The target was a COMM domain-containing protein from an unclassified Bradyrhizobium.

Target sequence: MASTIQTFLGELPDSLLPRIRTGFDALSKLSAPDRSAVVAKFLDSFQRTGDLDRDWLDSTVSISRIEASAILAALSVSVGVLSQTEGTPEDFVQAARGKLFDDSAIRAAQEAASIIASERPRISDTIERRTLSAQTLPALESFDVSVDFRFGFDKNNEIKSGVPVALVHVDTDARAELFLQMSRSDVEMLVEKLNTVLKQMDAAVKAFAKTDVFK

Starting minibinder: MSEIERDEYRVRRIIRRIRAAKARGDPDDEDLLEDLFFALLHFFLFYGRRMEPELYQDVIDTFALF

Predicted starting complex, target first:
């Protein structure tokens, strides 16, 4: 038996509820154009990553970091419900009222859910791509960098020379970690190669947009 | 590794970083706590309550440190 929206919402851990409620409250305080823009930016970020990217909102609106995080939580629950059930935006609002928001946020919740529901094919495509990519190689989770400076000293214990070194810790979504150091020239080479990769990714996306190869 | 196992490992990794920072006496890292929050939310949205019970309890215990 497929879960109802109320069953789905009833399974949410209580520890998640306060931030979700704050998110819907924050959405309710935005103007209608700002709300639509915020939902669109969320969906663009979700489409790009297939994940809940905390840096989803750049500096486009007067939304604090705390509010942006809460809005992310609210929109994420809305996507989860609308992608995992057959419910309408109206069904979502009816079931979520009281639990995820009070009456002051009903209109904002309805508008956000309507936009999300209108993008169901895009959301489904994103989820499928995430599932496909997870079947190949470990994905990057974190890339932590710091600068260390190493000194050589002369016979008088005065600094004779110094060399900057980047210390790198790479972590993945699987049991693969990397600790390494990079010289300045290593860093310069990596930046150049990554810029090239970005251009290649852009070119590939453009090429696929011109053809309907996967019809 | 299965998709659910990858997402459980992601949660475990964040917990390890939070607890290591706490053990070192570092200031509370709100970014790591936020990472844990969204890792849990993600897991719930895609898998429901299928998280290993010991891991879920570890998440709750970790939030309780703050």
């Amino acid at each position: 038996m497929a879960s109802t929206i109320q069953t789905f919402l009833g399974e949410l851990p209580d520890s998640l509820l306060p931030r979700i409620r704050t998110g819907f409250d924050a959405l309710s305080k935005l103007s209608a154009p700002d709300r639509s823009a915020v939902v669109a930016k969320f969906l663009d970020s979700f489409q790009r990553t297939g994940d809940l990217d905390r840096d989803w909102l750049d500096s486009t609106v007067s939304i604090s970091r705390i509010e942006a995080s809460a809005i992310l939580a609210a929109l994420s629950v809305s996507v989860g419900v609308l992608s995992q059930t057959e419910g309408t935006p109206e069904d979502f609002v009816q079931a979520a009222r009281g639990k995820l928001f009070d009456d002051s946020a009903i209109r904002a919740a309805q508008e956000a859910a309507s936009i999300i529901a209108s993008e169901r094919p895009r959301i489904s495509d994103t989820i499928e791509r995430r599932t496909l990519s997870a079947q190949t190689l470990p994905a990057l989770e974190s890339f932590d960098v710091s600068v260390d400076f190493r000194f050589g000293f002369d016979k008088n214990n005065e600094i004779k020379s110094g060399v900057p070194v980047a210390l790198v810790h790479v972590d993945t979504d699987a049991r693969a970690e990397l600790f390494l150091q990079m010289s300045r020239s290593d860093v310069e080479m990596l930046v150049e190669k990554l810029n090239t990769v970005l251009k290649q990714m852009d070119a590939a996306v453009k090429a696929f947009a011109k053809t309907d190869v996967f019809k | 590794m299965s998709e659910i196992e990858r997402d459980e490992y992601r949660v475990r990794r964040i917990i390890r970083r939070i607890r290591a920072a706490k053990a070192r006496g570092d200031p509370d890292d709100e970014d790591l706590l936020e990472d844990l929050f969204f890792a849990l939310l993600h897991f719930f949205l895609f898998y429901g309550r299928r998280m290993e019970p010991e891991l879920y309890q570890d998440v709750i215990d970790t939030f309780a440190l703050f």

All structures here were modelled, and every effect on binding came from a computed interface score rather than an experiment.

## Step 1: D7A/F44Y

Predicted affinity increased with D7A/F44Y, and this design became the current lead. Like the phenylalanine before it, binder Tyr44 lay against target Glu11, Leu12 and Pro13, but it also touched Phe8 and hydrogen-bonded to that residue's backbone. Binder Ala7 gave up a salt bridge to target Arg130. The added hydroxyl offered a plausible explanation, although neither substitution was tested alone.

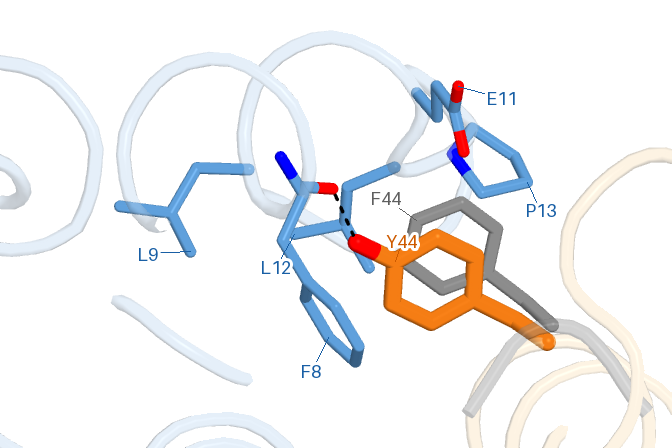
F44Y is shown with the old side chain in gray, the new one in orange, and target Phe8, Glu11, Leu12 and Pro13 in blue. Throughout, dashed lines are the polar contacts of just the one model drawn; only those that persist from model to model count as bonds in the text.

## Step 2: I4M/F38H

I4M/F38H was predicted to be deleterious and was not kept. Binder Phe38 had rested against target Arg54, Ser69, Leu72 and Ala73, whereas histidine reached only the last two. Binder position 4 made no lasting contact with either side chain. The smaller, more polar ring probably filled this partly hydrophobic site less well.

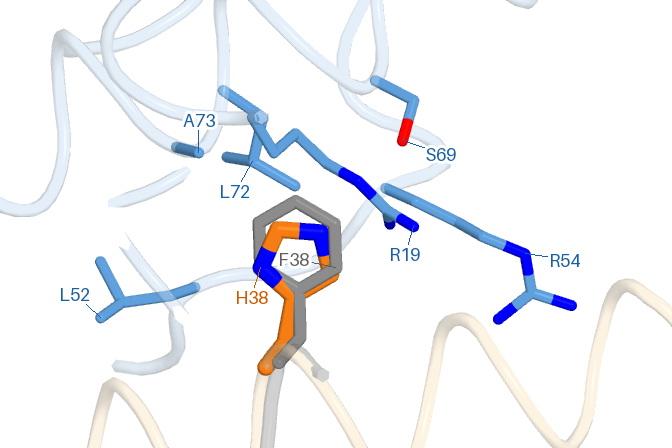
F38H is shown with target Arg54, Ser69, Leu72 and Ala73.

## Step 3: E3F/R13K/I15V

With E3F/R13K/I15V the modelled interaction got stronger, and all three substitutions were carried forward. In the binder's first helix, Glu3 had only grazed target Thr131, while Phe3 laid its broad nonpolar ring across Thr131, Ala134 and Gln135. Binder Lys13 kept the salt bridge to target Asp171, added one to Glu141 and hydrogen-bonded to the Thr172 backbone. Binder Val15 stayed out of the interface. Either set of new contacts could have contributed.

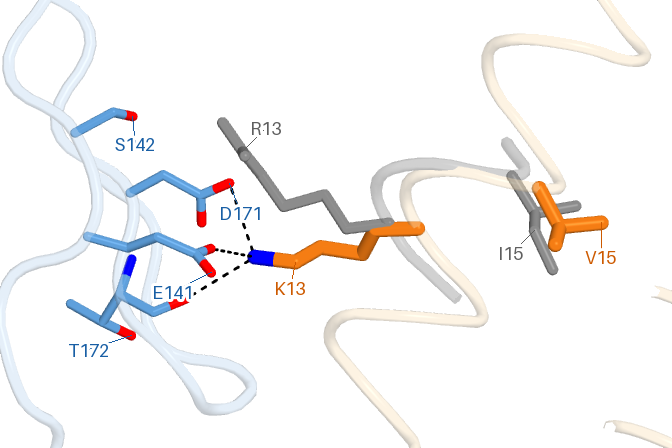
R13K/I15V is shown with target Glu141, Ser142, Asp171 and Thr172.

## Step 4: R6V/F38V

R6V/F38V was far inferior to the current lead by the score. Binder Arg6 had formed a salt bridge with target Asp173 and hydrogen bonds to the backbone of Ala134 and Leu137; valine, short and uncharged, merely touched Asp173. Binder Val38 met target Leu52 in place of Arg54, Leu72 and Ala73. Both contact helices thus lost a likely anchor at once.

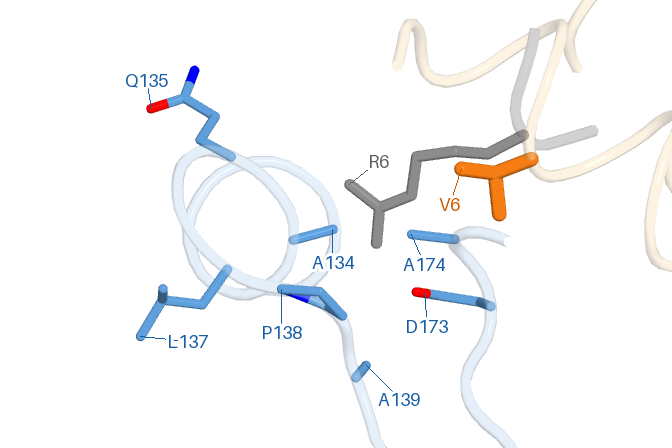
R6V appears beside target Ala134, Leu137 and Asp173.

## Step 5: R6H/R49H

Predicted affinity decreased with R6H/R49H, leaving the current lead in place. Binder His6 only brushed target Asp173 and Ala174, losing the salt bridge and both backbone hydrogen bonds. Binder His49 still hydrogen-bonded to target Glu11, though no longer to its backbone. Histidine, shorter and mostly neutral, seemed a poor stand-in for arginine, especially at position 6.

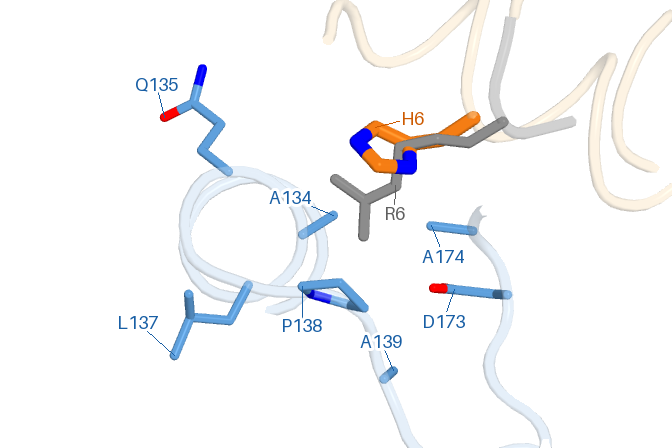
R6H appears beside target Ala134, Leu137, Asp173 and Ala174.

## Step 6: F3Y/A23R

F3Y/A23R weakened the modelled interaction and was dropped. Binder Tyr3 gained a hydrogen bond to target Arg130 and stayed against Ala134, but lost Thr131 and Gln135. Binder Arg23 found no stable partner on the target. A hydrogen bond must compete with water, and this one may not have repaid the lost packing.

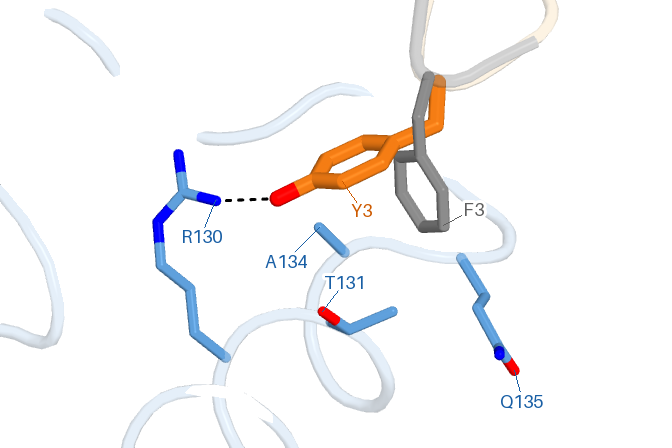
F3Y is drawn with target Arg130, Thr131, Ala134 and Gln135.

## Step 7: D35T/F37Y/G48M

D35T/F37Y/G48M was predicted to be damaging and was not retained. Binder Tyr37 added a hydrogen bond to the target Leu16 backbone, and binder Met48 reached target Phe8 and Gln84. However, binder Thr35 reduced a salt bridge with target Arg54 to a hydrogen bond, and binder Arg49 lost its bond to the target Glu11 backbone. The missing charge pair may have mattered more than the additions.

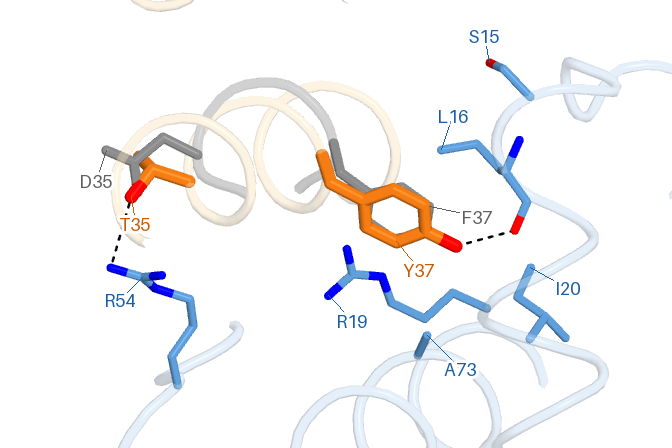
F37Y/D35T is drawn with target Leu16, Arg19, Arg54 and Ala73.

## Step 8: Y44F/R50E

By the score, Y44F/R50E was inferior to the current lead. Restoring phenylalanine at binder position 44 removed the hydrogen bond to the target Phe8 backbone, along with packing against Phe8 and Leu12. This supported the reading of step 1, although the charge reversal at binder position 50 could have acted without direct contact.

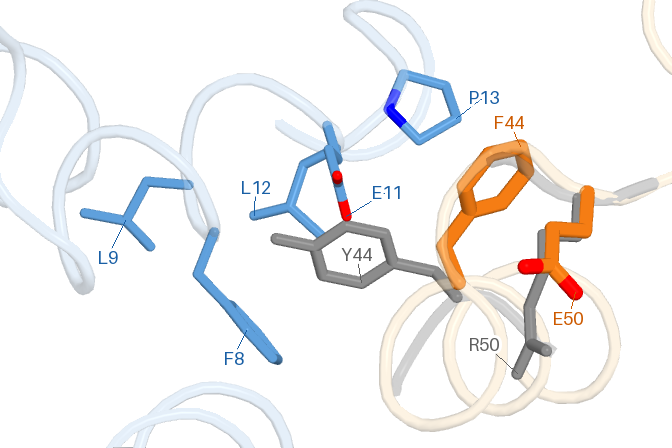
Y44F/R50E is shown with target Phe8, Glu11, Leu12 and Pro13.

## Step 9: R6K/E34Q/G48S

R6K/E34Q/G48S decreased predicted affinity, so the current lead stood. Binder Lys6 kept its bonds to target Asp173 and Leu137 but missed the Ala134 backbone. Binder Glu34 had paired with target Arg19 and Arg54 and hydrogen-bonded to Ser69; neutral glutamine hardly engaged any of them. Binder Ser48 made no lasting contact. A site between two arginines plausibly favored a negative charge.

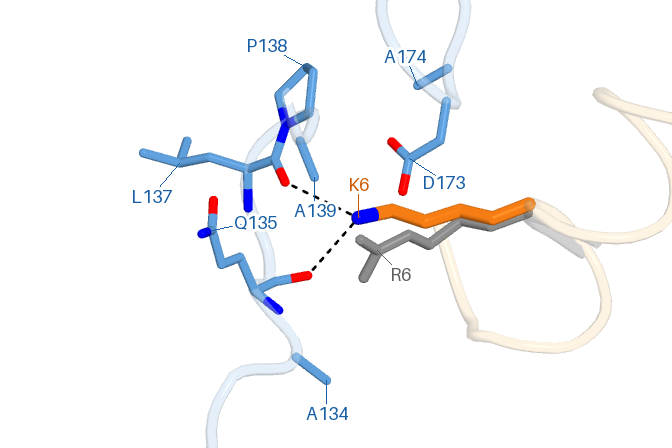
R6K is shown near target Ala134, Leu137 and Asp173.

## Step 10: Y44F/R49F

The modelled interaction got much weaker with Y44F/R49F, which was discarded. Binder Phe44 retained only target Pro13, and binder Phe49 touched target Glu11 without bonding to its backbone. Two hydrogen bonds to the same stretch of target backbone disappeared together, which may explain why the loss exceeded that of step 8.

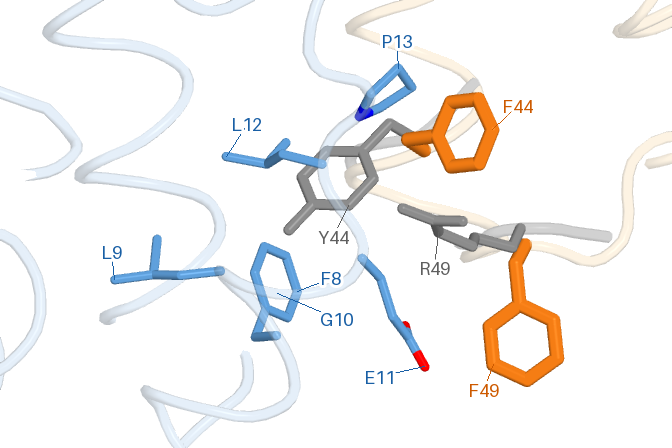
Y44F/R49F appears with target Phe8, Glu11, Leu12 and Pro13.

## Step 11: E34R/L40S

E34R/L40S was predicted to be deleterious and was set aside. Binder Arg34 brought a positive charge near target Arg19 and Arg54, abolishing both salt bridges, and the neighboring binder Asp35 lost its bridge too. Binder Ser40 gave up leucine's packing against target Pro13 and Leu16. New salt bridges elsewhere apparently did not offset the charge mismatch and the lost hydrophobic contact.

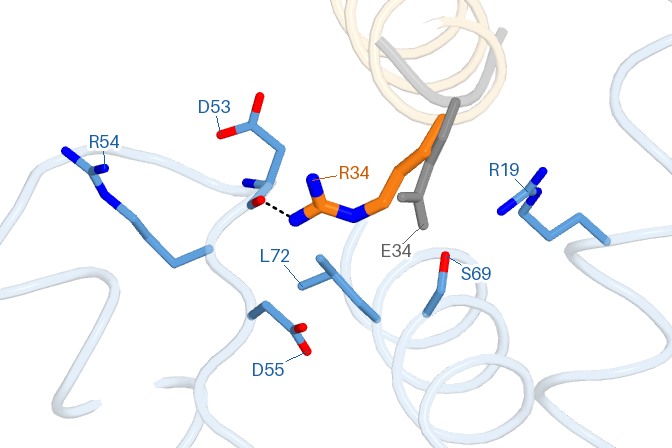
E34R appears with target Arg19, Asp53, Arg54 and Ser69.

## Step 12: A7V/D26N

A7V/D26N was superior by the score and became the current lead. Neither binder position, 7 in the first helix or 26 in a loop, held a stable target contact before or after. Elsewhere, binder Arg6, Arg10 and Phe38 gained packing, while binder Phe3, Glu34 and Phe37 each lost a contact. These mixed shifts did not explain the gain.

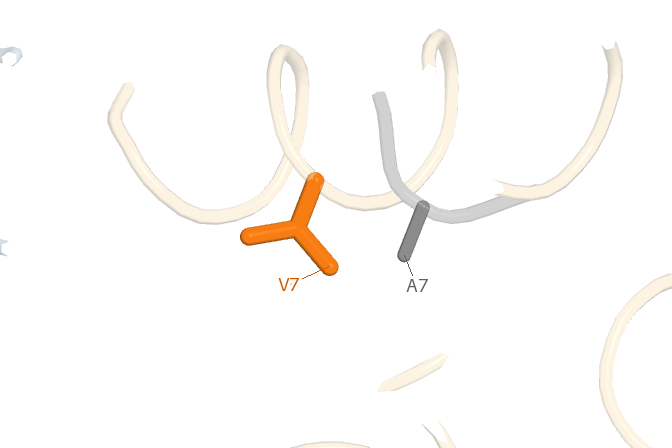
A7V is shown with no target residue close enough to be drawn.

## Step 13: D31N/F38Y

D31N/F38Y was predicted to be neutral, and the current lead was unchanged. Binder Tyr38 preserved the packing against target Arg54, Ser69, Leu72 and Ala73 and added hydrogen bonds to Ser69. Binder Asn31 traded salt bridges with target Arg54 and Arg65 for a hydrogen bond to Arg65. The effects may have cancelled, or both been small. Unlike histidine or valine, a second six-membered aromatic ring appeared to fit position 38.

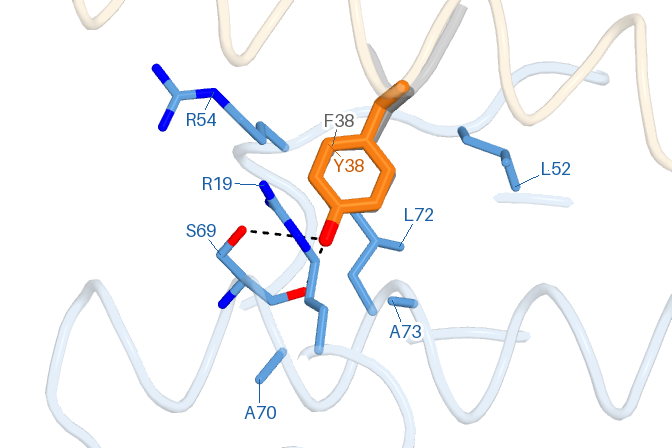
F38Y is drawn among target Arg54, Ser69, Leu72 and Ala73.

## Step 14: L41E/F46G

Predicted affinity decreased sharply with L41E/F46G, which was rejected. Binder Leu41 had contacted target Leu52 and Ala73, and binder Phe46 had nestled against the target's own Phe46, Val79, Gly80 and Ile127. The variant could not be placed reliably on the target, so its contacts were unknown. Putting a charge into a nonpolar site, removing a large ring and introducing helix-destabilizing glycine were all plausible causes.

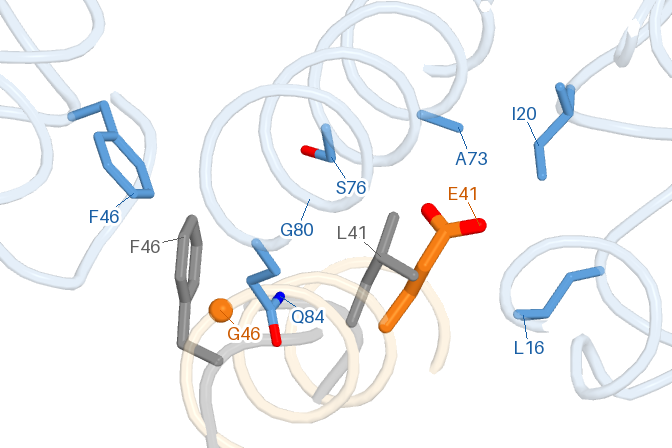
F46G/L41E is drawn with target Leu16, Phe46, Ala73 and Gly80.

## Step 15: R6K/Y9L/L45F

R6K/Y9L/L45F was predicted to be severely damaging and was not kept. Binder Lys6 retained arginine's polar bonds but not its packing against target Ala134, and binder Leu9 lost target Asp173. Binder Phe45 kept leucine's contacts and added target Leu12. The bulkier ring may have crowded the interface, but these modest contact changes did not account for so large a drop.

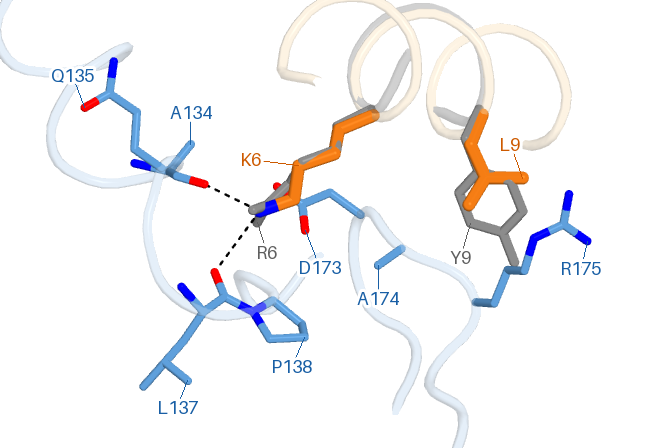
R6K/Y9L is shown with target Ala134, Leu137, Asp173, Ala174 and Arg175.

## Step 16: K13R/A21R/H42F

K13R/A21R/H42F left the modelled interaction far weaker than that of the current lead. Binder Arg13 still bridged target Glu141 and Asp171, binder Phe42 touched target Leu52 as histidine had, and binder Arg21 remained outside the interface. Elsewhere, binder Tyr44 lost its backbone hydrogen bond, which by then went to target Glu11. Contacts at the substituted positions gave no clear reason for the decline.

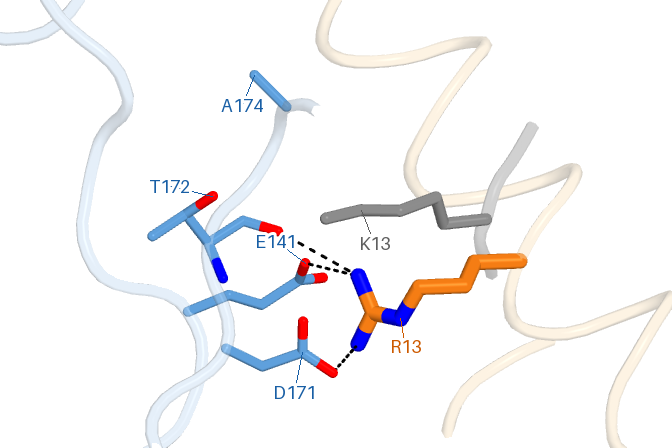
K13R is shown near target Glu141, Asp171, Thr172 and Ala174.

## Step 17: F3Y/E34V

F3Y/E34V was markedly inferior by the score and was dropped. As in step 6, binder Tyr3 exchanged packing against target Thr131 for a hydrogen bond to Arg130. Binder Val34 still touched target Arg54 but could not form the salt bridge to Arg19. Both losses echoed earlier steps and may have added together.

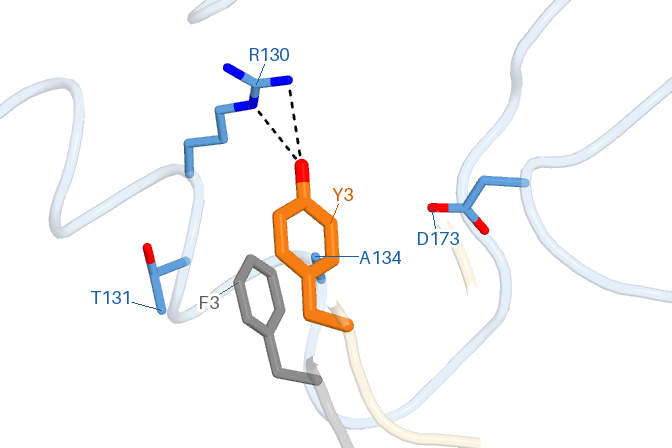
F3Y appears beside target Arg130, Thr131, Ala134 and Asp173.

## Step 18: Y9M/H42Y/Y44I

Y9M/H42Y/Y44I was predicted to be tolerated, roughly matching the current lead without replacing it. Binder Tyr42 extended its contacts from target Leu52 to target Phe46 and Arg130. Binder Met9 lost target Asp173, and binder Ile44 kept target Pro13 but lost the hydrogen bond to the Glu11 backbone. Binder Tyr56 took over that bond, so compensation may have hidden the cost of removing Tyr44.

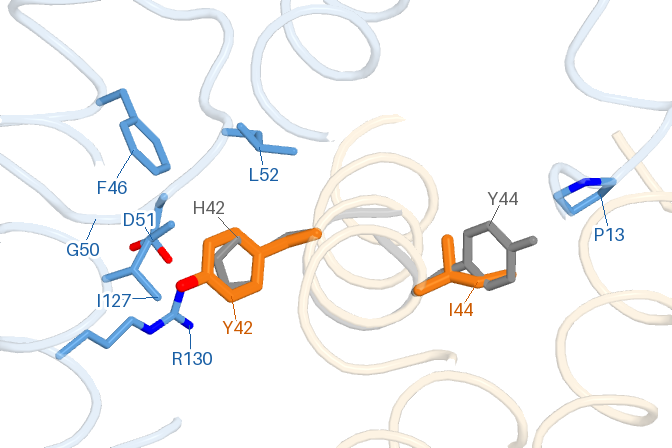
H42Y/Y44I appears with target Pro13, Phe46, Leu52 and Arg130.

## The resulting design

The best design came from step 12 and was far superior to the start by the score, with a confidently predicted interface. It carried E3F/D7V/R13K/I15V/D26N/F44Y.

Final sequence: MSFIERVEYRVRKIVRRIRAAKARGNPDDEDLLEDLFFALLHFYLFYGRRMEPELYQDVIDTFALF

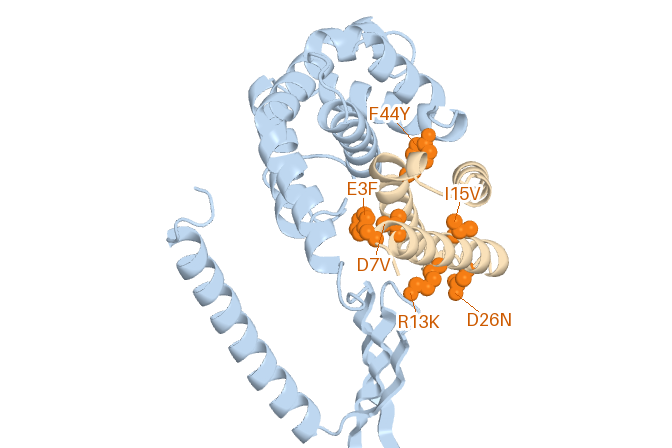
The whole final complex is shown with the target in pale blue, the binder in pale orange and the side chains that differ from the start as orange spheres.

## What the predictions favored

Because substitutions always came in groups, preferences at single positions remained inferences. The predictions favored a hydrophobic core on the binder's second helix: phenylalanine or tyrosine at 38 against target Leu72 and Ala73, with binder Phe37, Leu41, Leu45 and Phe46 covering the adjoining surface. They also favored a hydrogen bond to the target backbone around Phe8 and Glu11, supplied in the best design by binder Tyr44. Acidic side chains at binder positions 34 and 35, and less clearly 31, complemented target Arg19, Arg54 and Arg65.

On the binder's first helix, the predictions favored Phe3 against target Thr131 and Ala134, and positive charges facing the target's acids. Binder Arg6 linked target Asp173 with nearby backbone, and every design replacing it scored lower. Binder Lys13 paired with target Glu141 and Asp171.

The predictions argued against shrinking binder residues 6 or 38, removing the negative charge at 34, placing tyrosine at 3, or bringing charge and glycine into the hydrophobic core. Extra contacts were no guarantee of higher predicted affinity, particularly when they came at the expense of existing packing or salt bridges.